A nanobody against an actinomycete acylphosphatase

A tryptophan sits on a helix of our target, the only aromatic residue in a site crowded with glutamates. The target is an acylphosphatase from Actinomycetota, and the binder is a nanobody. Every structure and binding outcome here comes from computer prediction rather than measurement.

The target reads: MSDSATGPAGSTTAVRLVVRGDVQGVGYRAAAGSRAQELGLVGWVRNEADGTVALHVEGPPEAVDEMVAWSRQGPSSASVEGVDEREAEPHGPSAFDVRA

The starting nanobody reads: QVQLVESGGGLVQAEGSLRLSCLVSGDDFELYAAGWYRQAPGKQREFVARIRGTGSTTYADSVRGRFTISKDNSKKTLYLQMGSLQPEDTAVYYCRLVTYRSYWGQGTQVTVSS

Modelled complex:
């Protein structure tokens, strides 16, 4: 099902996500890294000092949409109360980096 | 369970306009990406337009400038305004909602006569 639809060829989109809830110390970042790799996405995920988890996600638009949807659920050990999404500039990292 | 029901299709003359609607049942419609796809006889289903939770829109090159995707979160309805229709736009049009899985409607037929 990947690129079978006739969408913009070679397009890349990027989003910034801030995940709120009981989301630190529960395996969220590792799960996000695994999901991003499954979807072929690049970017990063990190914990924030205010208790949230931030992500930068870039890649094909349909894969990004799937990652955004996933972020609102997260792993079963997390309790996501909300996700703030905004557009971001793609910067072309080579991998998805799970940060501290 | 999410269900999607398209409406608004029909027969229209070339250069005419139609507005498709997709009523979405279920929670959190406004948070997820939604879009329209179409399938002409004998062809694969193709992407038409997408709107994300942020409101950002993307269009296939073949419809850019002629079609407009929008949504009304209070009515849980996705729209496709189709203008300057051509016979090549004849297809079954499907709406899609992307949660942790994809949901599809049953489709609505659009036929553009020359």
């Amino acid at each position: 099902m990947s690129d079978s639809a006739t969408g913009p060829a070679g397009s890349t989109t990027a989003v910034r996500l801030v995940v709120r809830g009981d989301v630190q110390g529960v395996g969220y970042r590792a799960a996000a890294g695994s999901r991003a790799q499954e979807l072929g996405l690049v970017g990063w995920v990190r914990n924030e000092a205010d208790g949230t988890v931030a992500l930068h996600v870039e890649g094909p638009p349909e894969a990004v949409d799937e990652m955004v949807a996933w972020s609102r659920q997260g792993p079963s050990s997390a309790s996501v109360e909300g996700v703030d999404e905004r557009e971001a500039e793609p910067h072309g990292p080579s991998a998805f980096d799970v940060r501290a | 369970q999410v269900q999607l029901v398209e409406s608004g299709g029909g027969l229209v003359q070339a250069e005419g306009s139609l507005r498709l609607s997709c009523l979405v049942s279920g929670d959190d419609f406004e948070l997820y990406a939604a879009g329209w796809y179409r399938q002409a006889p004998g062809k694969q289903r193709e992407f038409v337009a997408r709107i994300r939770g942020t409101g950002s829109t993307t269009y296939a090159d073949s419809v850019r400038g002629r079609f407009t995707i929008s949504k009304d979160n209070s009515k849980k309805t996705l729209y496709l305004q189709m203008g300057s229709l051509q016979p090549e736009d004849t297809a079954v049009y499907y709406c899609r909602l992307v949660t942790y899985r994809s949901y599809w409607g049953q489709g609505t037929q659009v036929t553009v006569s020359s």

Numbering is sequential along each chain and follows no antibody scheme. The tryptophan is the target's W70, on the helix that also carries E62, D65, E66, A69, R72 and Q73, with E85 and E87 on a nearby strand. Initially, the binder's CDR1 and CDR3 lie against that helix, while CDR2 spans helix and strands. Each step alters the incumbent, our best design so far, and is compared with it.

We begin with G53A in CDR2, and the short version is that predicted binding gets worse. The glycine has no steady contact with the target, yet with alanine no reliable pose emerges. The contacts don't explain this, and we keep glycine.

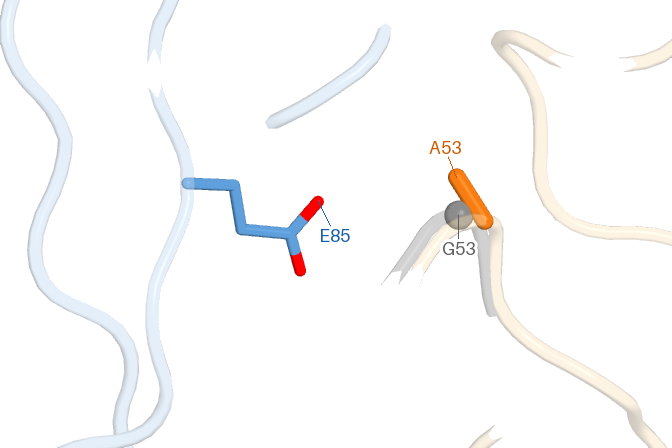
G53A near the target's E85, with the old side chain in gray, the new in orange and target residues in blue. These views use one predicted model apiece and draw its polar contacts as dashes; only those that persist from model to model count as bonds in the text.

With A34S in CDR1, the binder's hold is expected to stay about the same. Neither residue steadily touches the target, though the binder's Q44 gains a hydrogen bond to the target's T6. The incumbent stands.

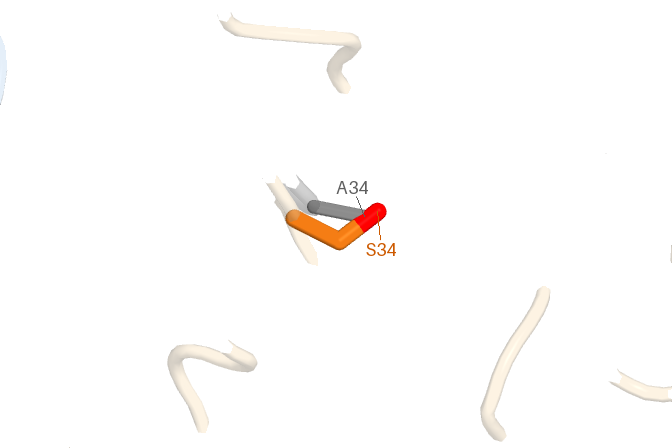
A34S, with no target residue close enough to draw.

R52L in CDR2 seems to help predicted binding. Arginine hydrogen-bonds to the target's T13, whereas leucine lies against E87. The pose shifts, costing CDR1 contacts with the helix but giving the binder's R45 a salt bridge to the target's E62. The benefit may come from this reseating, and leucine carries forward.

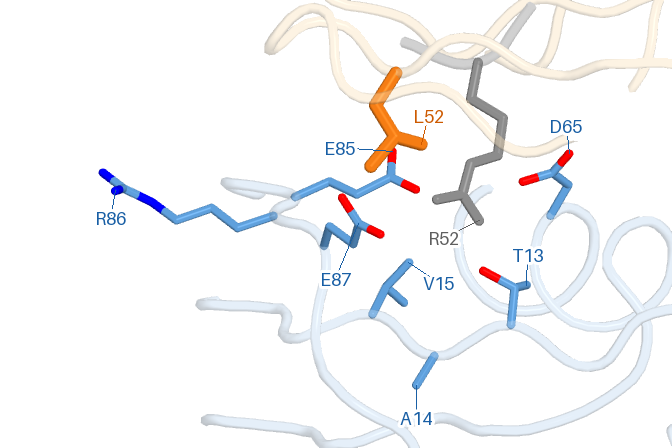
R52L among the target's T13, D65, E85 and E87.

R50L, also in CDR2, sharply weakens predicted affinity. Arginine forms salt bridges with the target's D65 and E85, and with leucine the model cannot place the binder confidently. Presumably this acidic pocket needs a positive partner. Arginine stays.

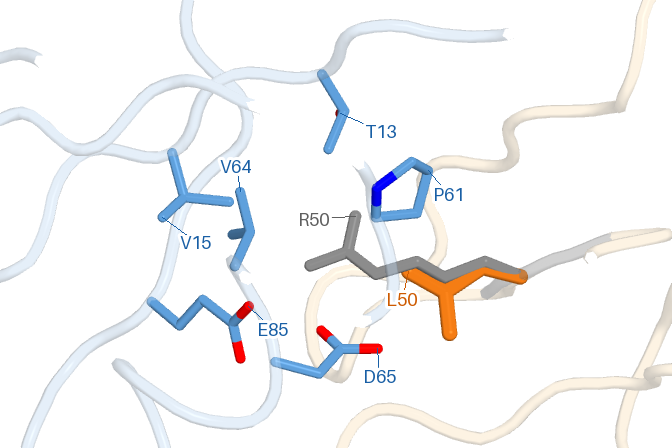
R50L, overlaid on the earlier pose, near the target's P61, D65 and E85.

For R96K with V98F in CDR3, the likely result is much worse binding. The binder's R96 pairs with the target's D65 and E66, while its V98 nestles against D65 and A69. The variant has no dependable pose. Lysine keeps the charge, so crowding by phenylalanine is plausible but unproven. We take neither.

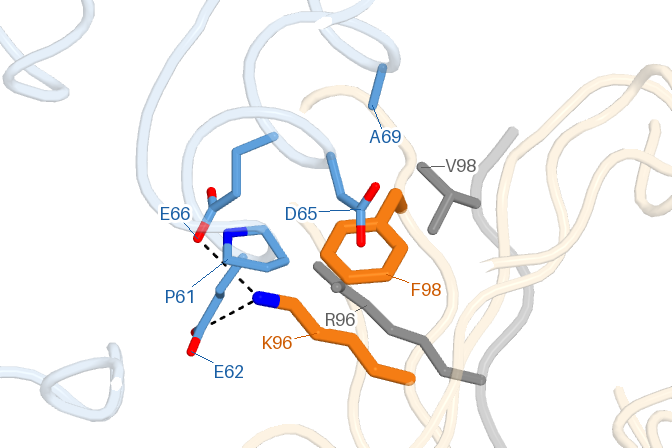
V98F and R96K facing the target's E62, D65, E66 and A69.

Put Y100R into CDR3 and the modelled hold tightens. Tyrosine rests on the target's Q73. Arginine lies along both R72 and Q73 and hydrogen-bonds to the backbone of R72, perhaps suiting the exposed carbonyls at the helix end. This is our new incumbent.

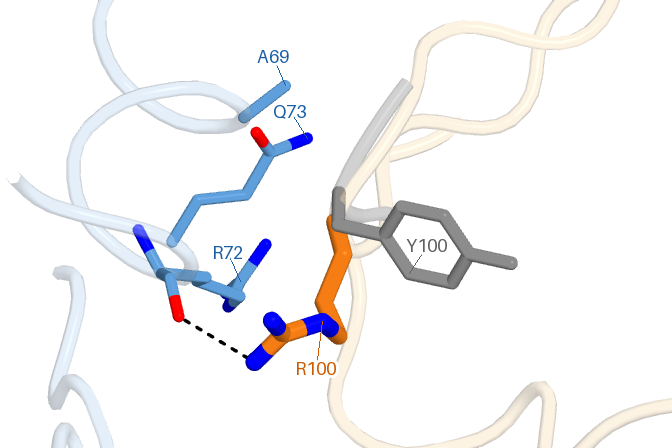
Y100R beside the target's A69, R72 and Q73.

L52R in CDR2 together with R101P in CDR3 appears to help computed binding. Where leucine lay along the target's strand from E85 to E87, arginine bonds to T13 and forms salt bridges with D65 and E87. The binder's R101 only grazed the helix, and proline makes no steady contact. The pose shifts and CDR1 regains the helix. We keep both changes, unable to divide the credit.

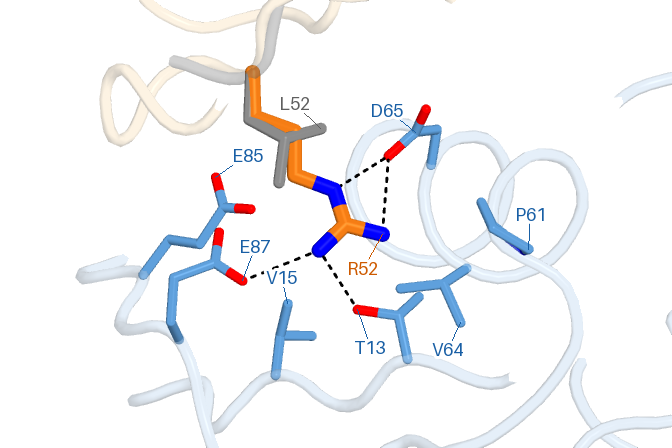
L52R near the target's T13, D65 and E87, with the old binder overlaid on the new pose.

Y32I, R50Y and S102F, one in each CDR, greatly weaken predicted affinity. The binder's Y32 covers the target's A69 and R72, its R50 pairs with E62 and D65, and its S102 has no steady partner. No convincing pose survives, and all are dropped. Losing the charge at 50 fits the earlier leucine result, though the other changes may contribute.

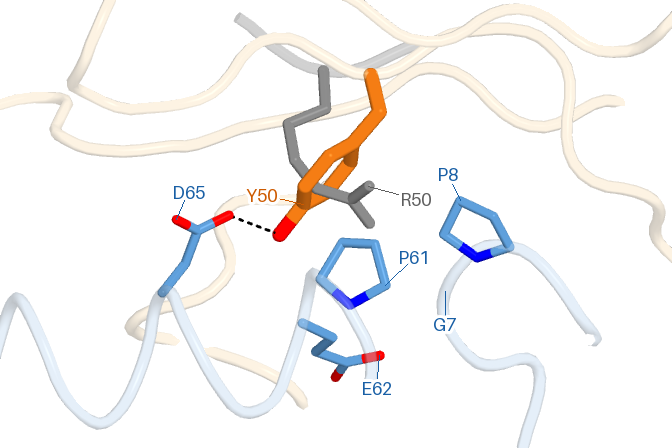
R50Y near the target's P8, P61, E62 and D65.

For S56D in CDR2 with R96S and V98L in CDR3, the forecast is far worse binding, and the pose becomes uncertain. The binder's S56 sits against the target's E87, where aspartate could be repelled. Serine at 96 gives up salt bridges to the target's D3, E62 and E66, and leucine adds bulk against D65 and E66. Any of these could matter, and none is kept.

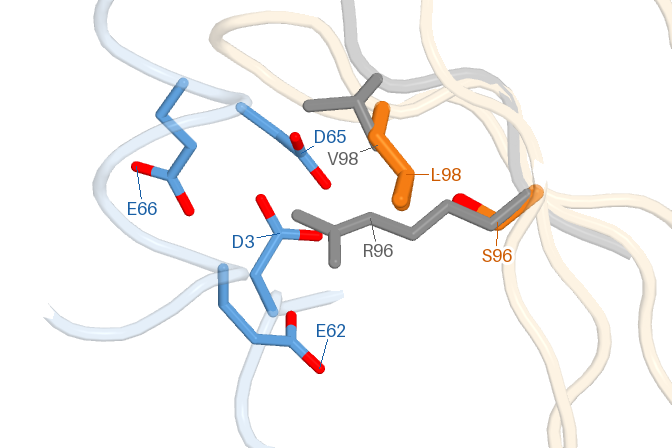
V98L and R96S, overlaid on the earlier pose, near the target's D3, E62, D65 and E66.

With T54S in CDR2 and T99D and R100Y in CDR3, the predicted hold loosens drastically. The binder's T54 touches the target's E85 and E87, its T99 brushes A69, and its R100 now bonds to the backbone of W70 and G74. The variant finds no trustworthy pose. Another acid near this acidic helix is one suspect, and the incumbent stays.

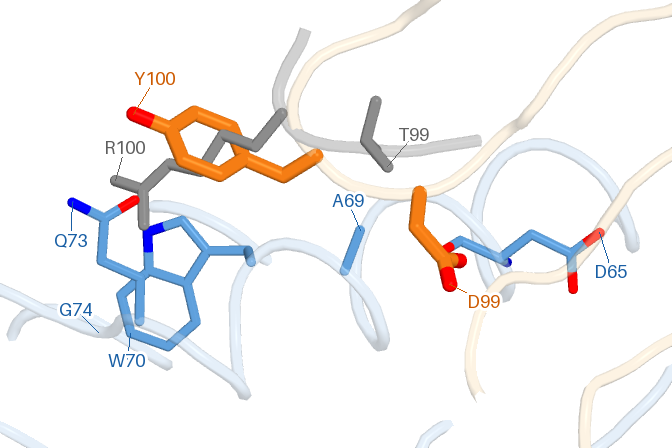
R100Y and T99D, overlaid on the earlier pose, near the target's A69, W70 and G74.

L31F and A33S in CDR1, with R52T in CDR2, seem to hurt modelled binding badly. The binder's L31 leans on the target's R72, its A33 fits against D65, and its R52 links T13, D65 and E87. Without a credible new pose we cannot single out a cause, and we discard the set.

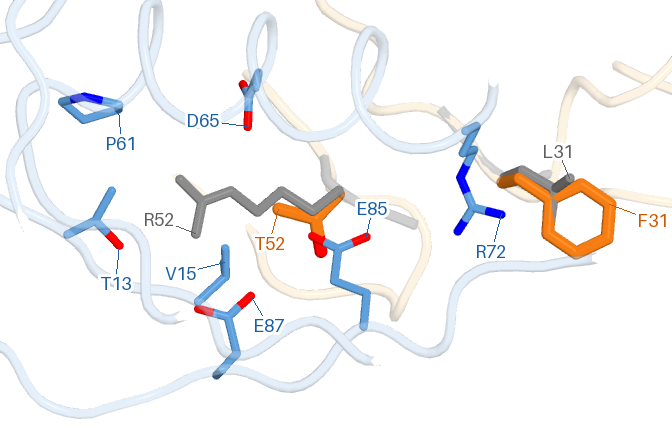
R52T and L31F, overlaid on the earlier pose, near the target's T13, D65, R72 and E87.

A34S, S56V and R100Y, spread across the CDRs, improve predicted affinity. Position 34 remains out of contact, and valine takes over serine's place against the target's E87. Tyrosine trades arginine's backbone bonds for broad packing on the target's R35, A69, W70 and Q73, a plausible seat for a ring. All carry forward with shared credit, and evidently tyrosine at 100 can work in this pose.

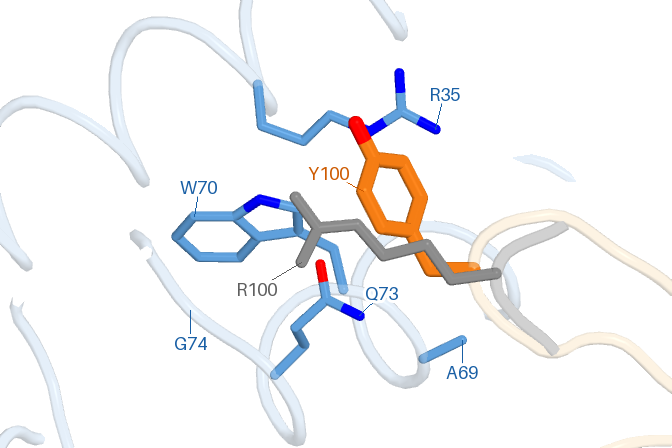
R100Y among the target's R35, A69, W70 and Q73.

For L31W in CDR1 with T54S in CDR2, the short answer is likely worse binding. Tryptophan rests on the target's R72, as leucine did. Serine keeps the hydrogen bond to E87 but loses threonine's packing on E85, and the binder's R52 also slips off V15 and E85. Thinner packing on the strands may be the cost. The incumbent stands.

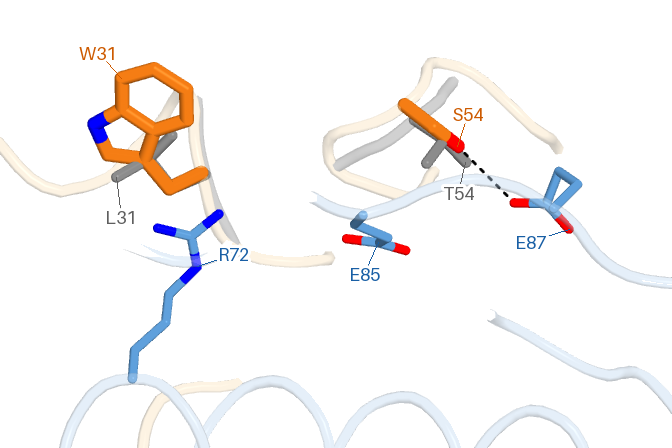
T54S and L31W with the target's R72, E85 and E87.

Given G53A and T58S in CDR2, the hold is predicted to tighten. Alanine just reaches the target's E85, while serine gives up threonine's faint touch on P61. The binder's L31 gains a backbone hydrogen bond to the target's R72. These contacts explain little, but G53A fared worse alone at the start, so context seems to matter. We keep both.

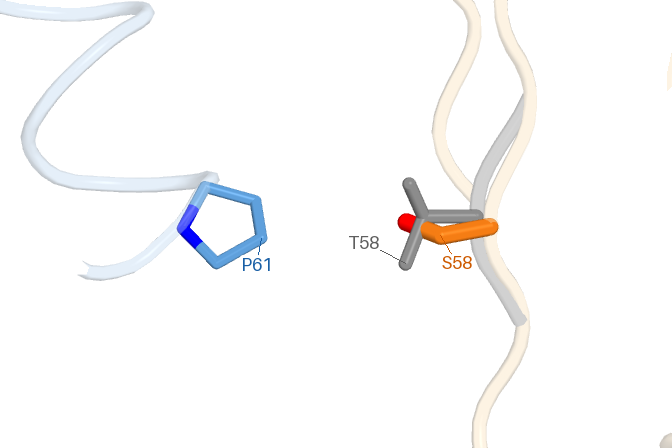
T58S beside the target's P61.

L31V, R52S and R96K, one per CDR, look helpful to computed binding. Valine still meets the target's R72. Serine surrenders arginine's bonds to T13, D65 and E87, and lysine keeps the salt bridge to E66 but not E62. Meanwhile the binder's framework residues Y37 and F47 engage the target's E62. Perhaps shorter side chains let the framework settle closer. The set becomes our incumbent.

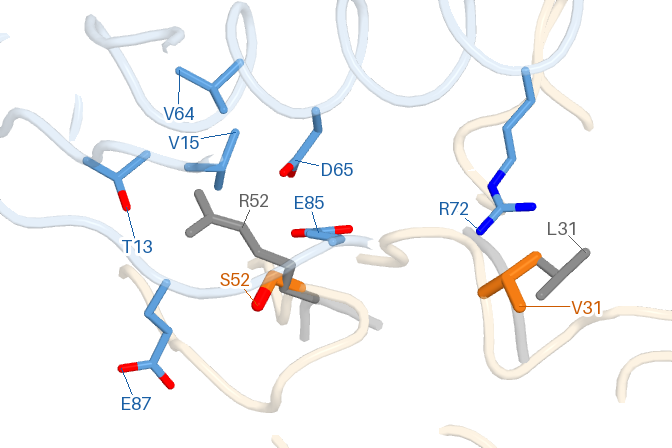
R52S and L31V with the target's T13, D65, R72 and E87.

V56L with S58I in CDR2 weakens predicted affinity severely. Leucine still meets the target's E87, and isoleucine touches P8 as well as serine's partner, P61. But the pose shifts, separating the binder's K96 from the target's E66 and its R50 from P61. The added bulk may lever the binder out of place. We keep neither.

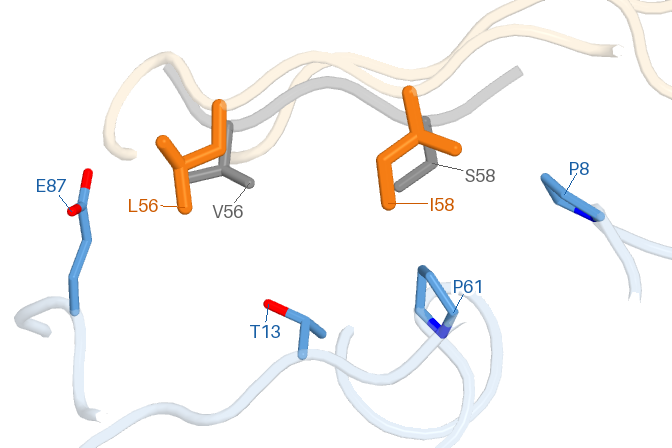
S58I and V56L near the target's P8, T13, P61 and E87.

The best design overall is therefore the incumbent formed by L31V, R52S and R96K, which also carries A34S, G53A, S56V, T58S and R101P. It is predicted to bind far better than the start, with a confidently modelled interface.

Its sequence reads: QVQLVESGGGLVQAEGSLRLSCLVSGDDFEVYASGWYRQAPGKQREFVARISATGVTSYADSVRGRFTISKDNSKKTLYLQMGSLQPEDTAVYYCKLVTYPSYWGQGTQVTVSS

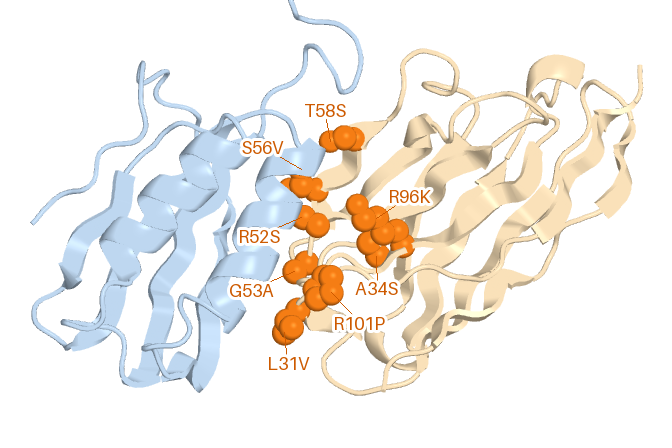
The final complex, with the target pale blue, the binder pale orange and side chains that differ from the start as orange spheres.

So what does this target want? The predictions favor positive charge facing its acidic helix: arginine at binder position 50 for the target's D65, the best supported requirement, and lysine or arginine at 96 for E66. Around these, they favor the binder's Y37 and F47 against the target's E62, compact A33 and V98 against D65, V31 and Y32 on R72, and tyrosine at 100 over A69, W70 and Q73. In CDR2 they favor modest side chains, with T54 on the target's E85, V56 on E87 and S58 on P61, while 52 need not be charged.

They argue against removing the charge at 50. More tentatively, since those changes came in groups, they discourage acids at 56 or 99, aromatics at 31, and extra bulk at 98 or at 56 and 58 together.